Biochemist: The target is a bacterial mRNA interferase, with this sequence: MKTFQCAQIWLVNFDPSFGHEYQKIRPALIIQHEDYIASGNLLTVIPISSQIVNPSELDILITANSRNRLMKNSLLKTKQISSFDKKRFIKLIGRADSEIMAKMNSHLQRFICGK

The binder is a nanobody, which starts as: QVQLQESGGGLVQPGGSLRLSCAASGFTSTNTIDSWVRQAPGEGREWVSTIIGSDGFTYYADSVKGRFTIARDNVKNTLYLLMDSLKSDDTAVYYCARQDRADWDQQYWGQGTQVTVSS

Co-folded model of the target and the binder:
């Protein structure tokens, strides 16, 4: 039985996808608040890329460590927010620390349109 | 130089079985994510199954769960897909794909093997 929590990093199946959508099986960070996780079939995530050269403005460097269990330093691709069915979630990898979550929230506020 | 080569496709009757193989060469790590993906005539690509290298975790599309088995032989560097209870909807070109778990953006593909399920 899969149990999801905010700030977890999971391997996620991004296929099938179209155009410039992120593809393949790759890590993604769950950014959905705990209160909304149990009640639906969808999880809101941001994908993680192992390509750290030439980051976009809102990308966040994640240093690999024992809690996130990423194999190498990676970029959180903040602008690539997606909502995926829970069936796409393959395996729990690890967890982002609070510093990464705080940076993510700050960058996301700059990205999304609101008043 | 890394390569993936599929084999084992062919013509089979509904309800039959096939075993696909994917020989991997030139890879130095077993920390990989290996997948089978298929493409039916006139359709987009459909993910079929994945095995995660060293821990052996397997994951299947709902359309094949219970009928297909993914397996990996690290000694032979070969990925397998055992297909049972085949249906006409399984007719497709089957590709193997491999990703290095430390470099998620690097993905390698074979050239594919045709599976045809027809009476």
């Amino acid at each position: 039985m899969k149990t999801f929590q905010c700030a977890q990093i999971w391997l996620v199946n991004f296929d099938p996808s179209f155009g410039h959508e992120y593809q393949k099986i790759r890590p993604a960070l769950i950014i959905q608040h705990e209160d909304y996780i149990a009640s639906g079939n969808l999880l809101t995530v941001i994908p993680i890329s192992s390509q750290i050269v030439n980051p976009s403005e809102l990308d966040i460097l994640i240093t690999a460590n024992s809690r996130n269990r990423l194999m190498k330093n990676s970029l959180l691709k903040t602008k690539q927010i997606s909502s995926f069915d829970k069936k796409r979630f393959i395996k729990l990898i690890g967890r982002a620390d609070s510093e990464i979550m705080a940076k993510m929230n700050s960058h996301l506020q700059r990205f999304i349109c609101g008043k | 130089q890394v390569q993936l080569q599929e084999s084992g496709g062919g013509l089979v009757q509904p309800g039959g079985s096939l075993r696909l193989s994917c020989a991997a060469s030139g890879f130095t790590s077993t920390n990989t994510i290996d997948s089978w993906v298929r493409q039916a005539p006139g359709e987009g690509r459909e993910w079929v199954s994945t095995i995660i290298g060293s821990d052996g975790f397997t994951y299947y599309a709902d359309s094949v769960k219970g009928r297909f088995t993914i397996a990996r032989d690290n000694v032979k560097n070969t990925l397998y897909l055992l297909m049972d209870s085949l249906k006409s909807d399984d007719t497709a070109v089957y590709y193997c794909a491999r990703q290095d778990r430390a470099d998620w953006d690097q993905q390698y593909w074979g050239q594919g093997t045709q599976v045809t399920v027809s009476s």

Where does it sit?

Structural biologist: On a site made mostly of strands and loops, including the target's nonpolar Leu11, Ile25, Pro27 and Ile90, polar Ser49, Ser50 and Gln51, and basic Arg26 and Lys91. Numbering is sequential along each chain, not an antibody scheme. All structures and shifts in binding here are computed, not measured.

Biochemist: Could D105W cost the binder some of its grip?

Structural biologist: Yes, the predicted grip loosens. Asp105, in the binder's CDR3, forms a salt bridge with target Arg26 and hydrogen bonds with Lys24, Ser49, Ser50 and Gln51. The variant cannot be placed reliably, but a bulky, neutral tryptophan probably cannot sustain that network.

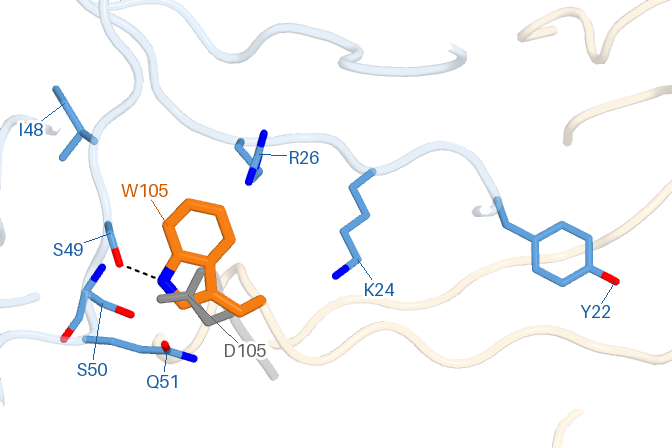
D105W, with the old side chain gray, the new one orange, and target residues including Arg26, Ser49 and Ser50 blue. Only one of the repeated predictions is pictured each time, with dashes for its possible hydrogen bonds; the description keeps to bonds found in a majority of the models.

Biochemist: Is F57M/W104V something I'd regret ordering?

Structural biologist: Probably; predicted binding gets worse. Phe57 in CDR2 has no consistent partner, whereas Trp104 in CDR3 lies against target Leu11, Arg26 and Pro27. Valine may be too small there, but the new arrangement is uncertain and either change could be responsible.

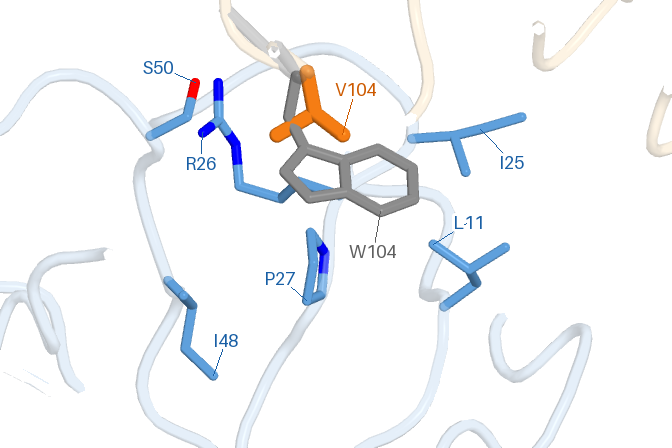
W104V beside target Leu11, Arg26 and Pro27.

Biochemist: Does S35G/F57W disrupt association with the target?

Structural biologist: Yes, modelled association suffers. Ser35 in CDR1 only grazes target Ile25, and binder Phe57 has no steady contact to lose. With no dependable structure for the variant, the contacts don't explain this.

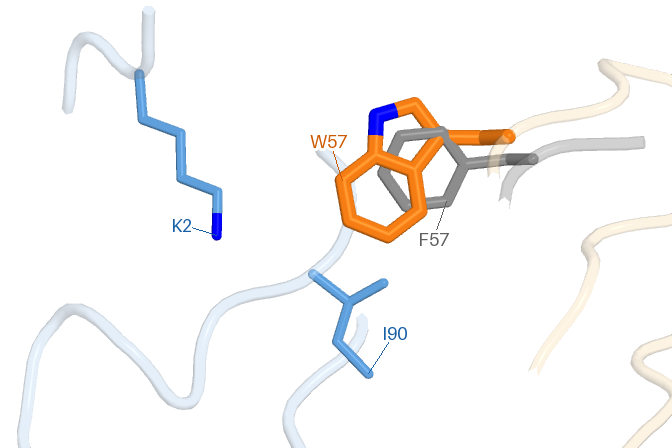
F57W with target Lys2 and Ile90.

Biochemist: Is it true that N31D would leave binding unaffected?

Structural biologist: Yes, essentially unaffected in the prediction. Either residue at this CDR1 position just brushes target Met71. Binder Ala102 gains a backbone hydrogen bond to target Lys72, without evident benefit.

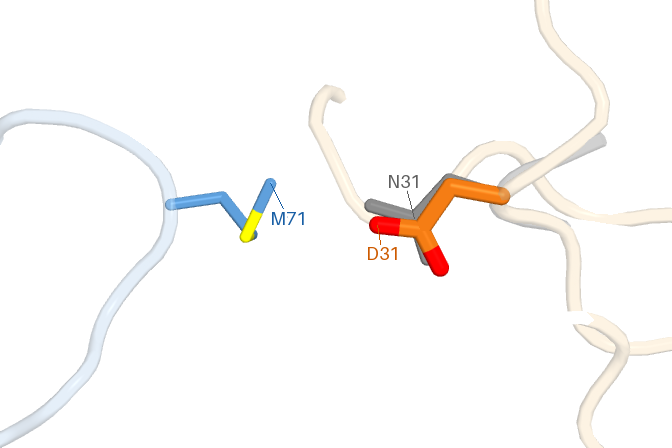
N31D near target Met71.

Biochemist: Could Q99R loosen the binder's hold?

Structural biologist: Yes, the predicted hold loosens greatly. Gln99 in CDR3 rests against target Lys24 and hydrogen-bonds to the backbone of Ile25. Arginine's placement is unclear, but it may forfeit that bond while bringing positive charge beside a lysine.

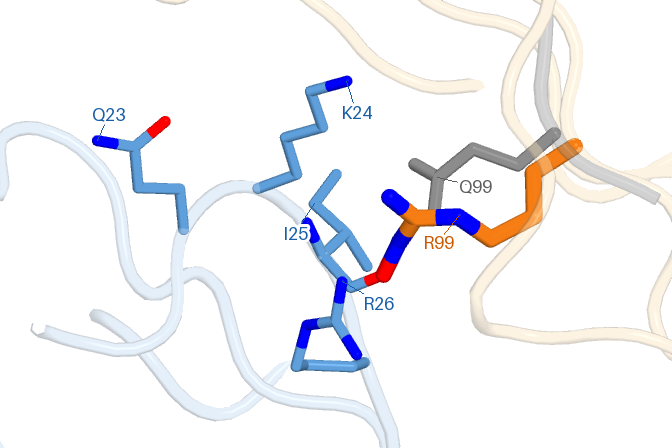
Q99R with target Lys24, Ile25 and Arg26.

Biochemist: Would I regret ordering Y59Q?

Structural biologist: Not really; computed binding is about unchanged. Glutamine keeps this CDR2 position against target Ile90, so the ring seems dispensable. The binder's framework Trp47 also picks up target Gln23.

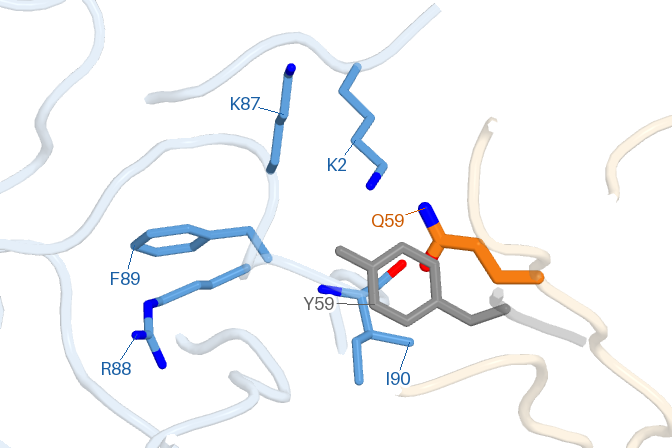
Y59Q among target Lys2, Lys87 and Ile90.

Biochemist: Does Q99S disrupt association?

Structural biologist: Yes, severely, by prediction. The variant has no trustworthy structure, but serine is probably too short to reach the backbone of target Ile25. Since longer and shorter replacements both fare badly, glutamine's reach and amide appear to matter.

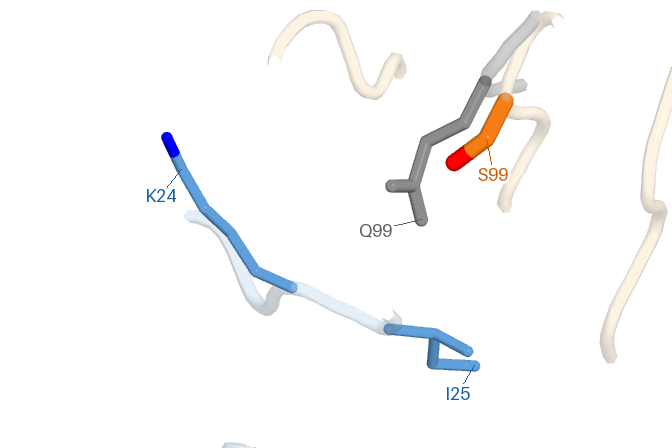
Q99S beside target Lys24 and Ile25.

Biochemist: Would W104M leave binding as it is?

Structural biologist: Yes, predicted binding hardly moves. Methionine keeps target Pro27 and adds Ile25, while giving up Leu11, Arg26 and the backbone hydrogen bond to Ser50. A long, flexible nonpolar chain apparently substitutes adequately.

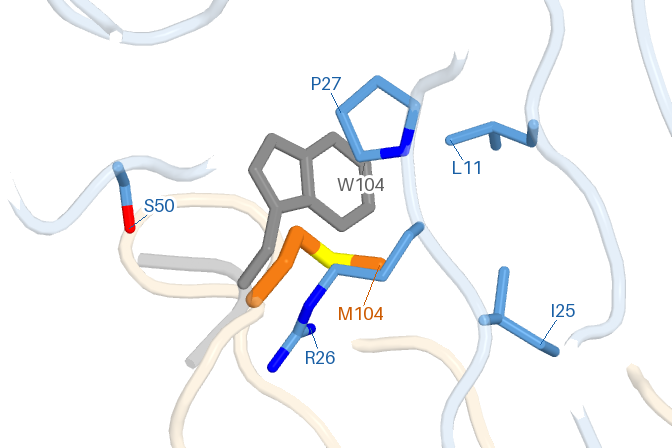
W104M with target Leu11, Ile25 and Pro27.

Biochemist: Could W104Y cost some grip?

Structural biologist: No, the modelled grip stays about as before. Tyrosine trades target Leu11 and Arg26 for packing against Ile48, Ser49 and Ser50, plus a hydrogen bond to Ser74. The exchange seems even, and the starting sequence remains the working design.

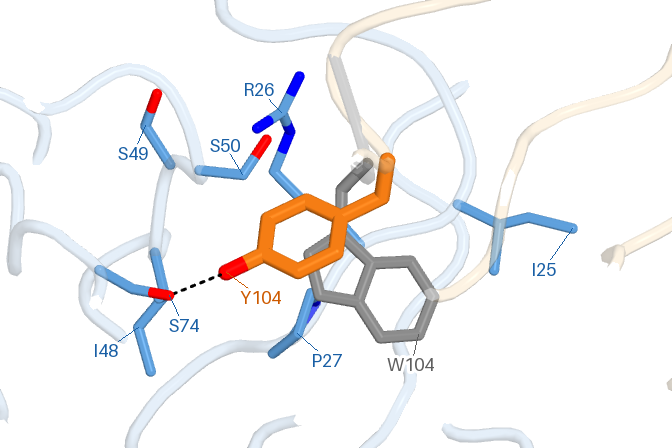
W104Y among target Pro27, Ile48, Ser50 and Ser74.

Biochemist: Is T50I an order I'd regret?

Structural biologist: No, it improves predicted binding and joins the working design. Both residues at this CDR2 position meet target Ile25, but isoleucine replaces a hydroxyl with hydrocarbon, which likely suits that nonpolar neighbour. Binder Trp47 also settles against target Asp15, Lys24 and Ile25.

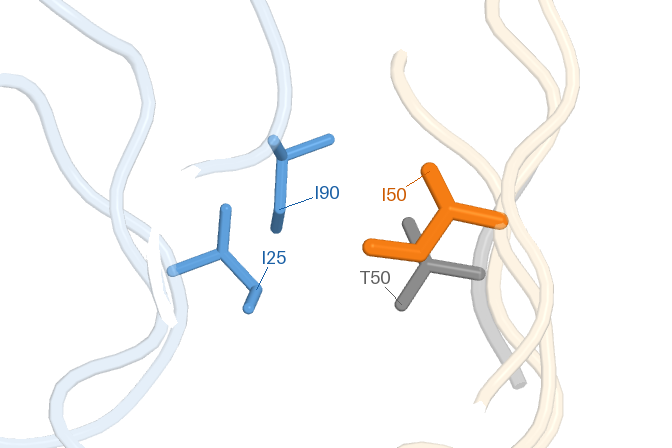
T50I with target Ile25 and Ile90.

Biochemist: Does Y59E/A102D disrupt association?

Structural biologist: Yes, association is predicted to weaken. Binder Glu59 loses target Ile90 and only skims Lys2. In CDR3, Asp102 turns alanine's glancing contacts into a backbone hydrogen bond to target Lys72, and binder Asp103 gains a bond to Gln51. However, binder Trp47 loses its new contacts. Lost packing may outweigh the added bonds, though neither change can be blamed alone.

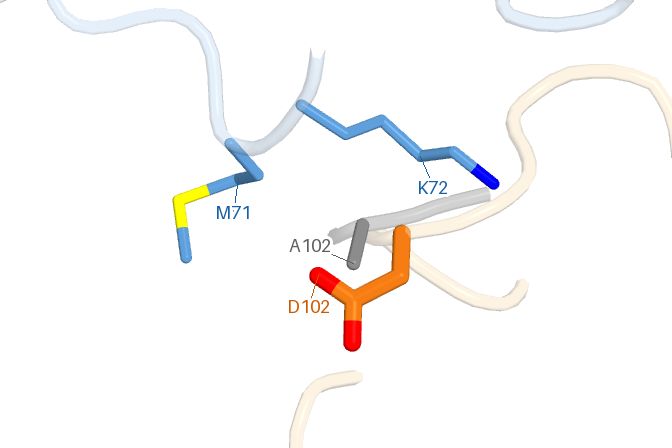
A102D beside target Met71 and Lys72.

Biochemist: Is it true that W104F would make no difference?

Structural biologist: No, binding is expected to rise, and the change is kept. Phenylalanine leaves target Leu11, retains Pro27 and the backbone bond to Ser50, and adds packing against Arg26, Ile48, Ser49 and Ser50. The smaller ring may nestle better here. Other contacts shift too: binder Ile50 reaches target Ile90, while binder Trp47 releases Lys24 and Ile25.

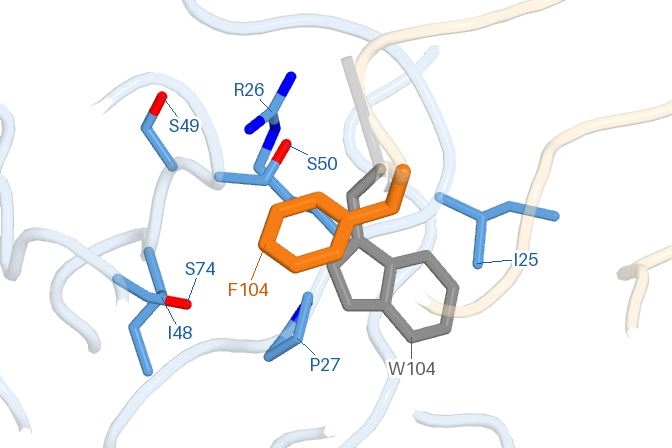
W104F among target Arg26, Pro27, Ile48 and Ser50.

Biochemist: Could Y59I cost the binder some grip?

Structural biologist: Yes, a great deal of its predicted grip. Tyrosine lies against target Ile90, whereas isoleucine scarcely reaches it or Lys2. Binder Ile50 also loses Ile90, and binder Trp47 loses target Asn13 and Asp15. Since glutamine is tolerated earlier, maintaining that packing probably matters more than hydrophobicity.

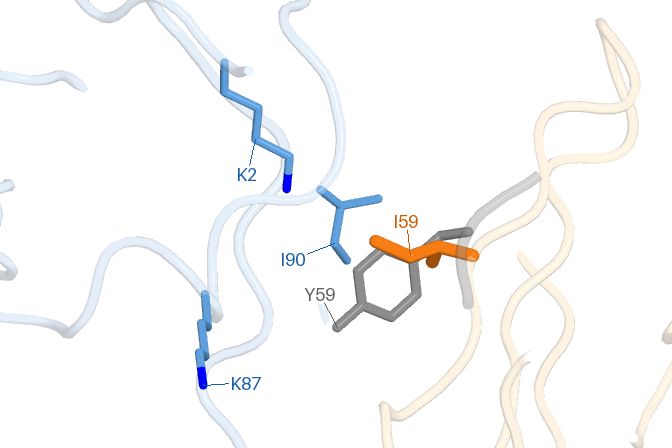
Y59I with target Lys2, Lys87 and Ile90.

Biochemist: Would I regret ordering R101W/F104Y?

Structural biologist: No, computed binding improves, and both enter the working design. Arg101 in CDR3 touches target Met71 but sits near the likewise positive Lys91. Tryptophan removes that charge and spreads across Leu11, Pro27, Met71 and Ile93. Binder Tyr104 keeps phenylalanine's packing partners, with its hydrogen bond now going to the backbone of target Ser50. More nonpolar burial and less repulsion are plausible reasons, but the gain belongs to the pair.

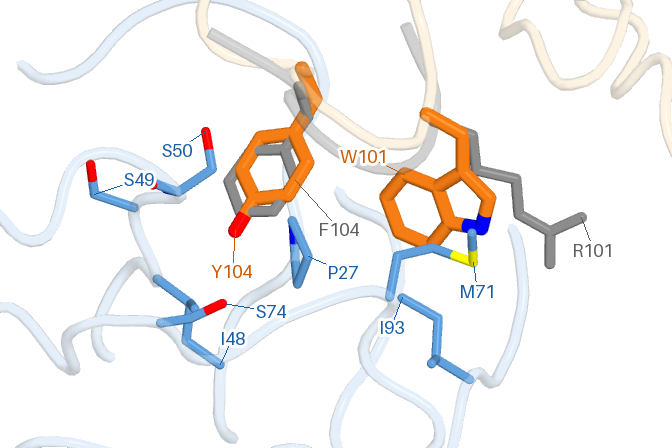
R101W and F104Y with target Pro27, Ser50, Met71 and Ile93.

Biochemist: Does F57L disrupt association?

Structural biologist: Yes, modelled association weakens. In the working design, Phe57 now lies against target Ile90 and Lys91, and leucine keeps only Lys91. The broader ring presumably spans them better. Binder Trp47 also loses target Asn13, and binder Asp103 its bond to Gln51.

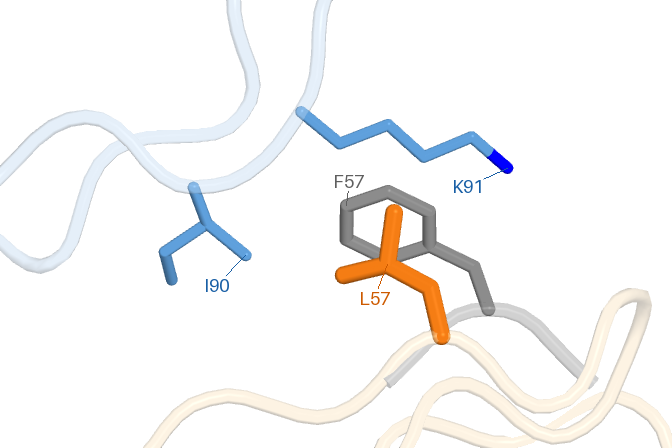
F57L beside target Ile90 and Lys91.

Biochemist: Would Y104V leave binding unaffected?

Structural biologist: No, predicted binding drops. Valine retains only target Arg26, abandoning Pro27, Ile48, Ser49 and Ser50. Binder Asp105 also loses its hydrogen bonds to both serines, suggesting that a large side chain at 104 helps position its neighbour.

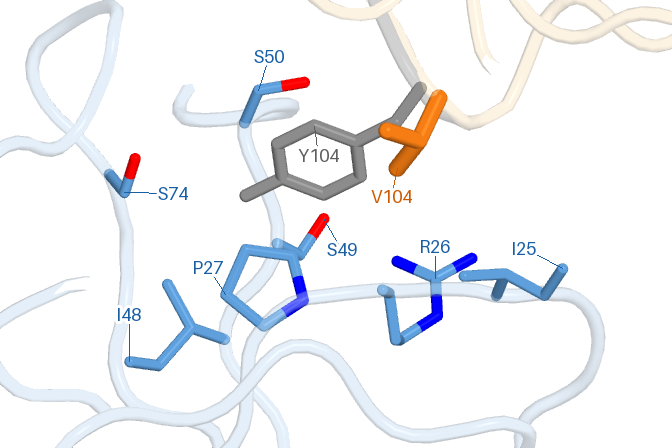
Y104V among target Arg26, Pro27, Ser49 and Ser50.

Biochemist: Which design ranks best overall?

Structural biologist: The one carrying T50I/R101W/W104Y relative to the start. It is predicted to bind far better, with a confidently modelled interface. Its sequence is: QVQLQESGGGLVQPGGSLRLSCAASGFTSTNTIDSWVRQAPGEGREWVSIIIGSDGFTYYADSVKGRFTIARDNVKNTLYLLMDSLKSDDTAVYYCARQDWADYDQQYWGQGTQVTVSS

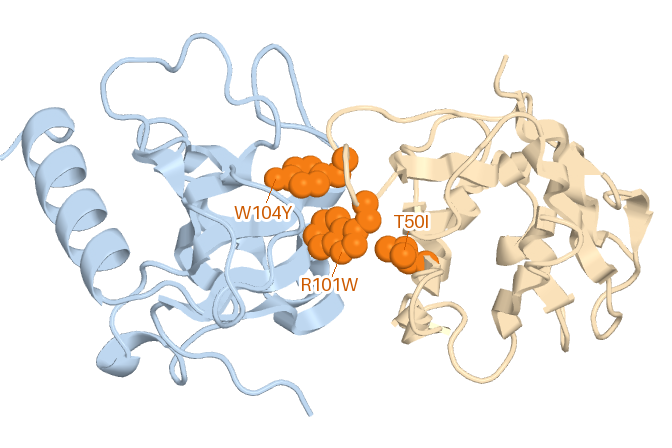
The whole final complex, with the target pale blue, the binder pale orange, and side chains that differ from the start as orange spheres.

Biochemist: So what does this target want from a binder?

Structural biologist: The predictions favor precise polar anchors flanked by broad packing. In CDR3, that means Gln99 reaching the backbone of target Ile25, and Asp105 engaging target Arg26, Ser49 and Ser50. Binder position 104 suits a large side chain against target Pro27: phenylalanine improves on tryptophan, while methionine and tyrosine match it in the starting design. Tyr104 paired with Trp101, which covers the target's nonpolar patch around Met71 and Ile93, ranks highest.

In CDR2, they favor nonpolar Ile50 against target Ile25, Phe57 across target Ile90 and Lys91, and a residue at 59 that stays against Ile90, as tyrosine or glutamine does. They disfavor arginine or serine at 99, tryptophan at 105, valine at 104, leucine at 57 and isoleucine at 59.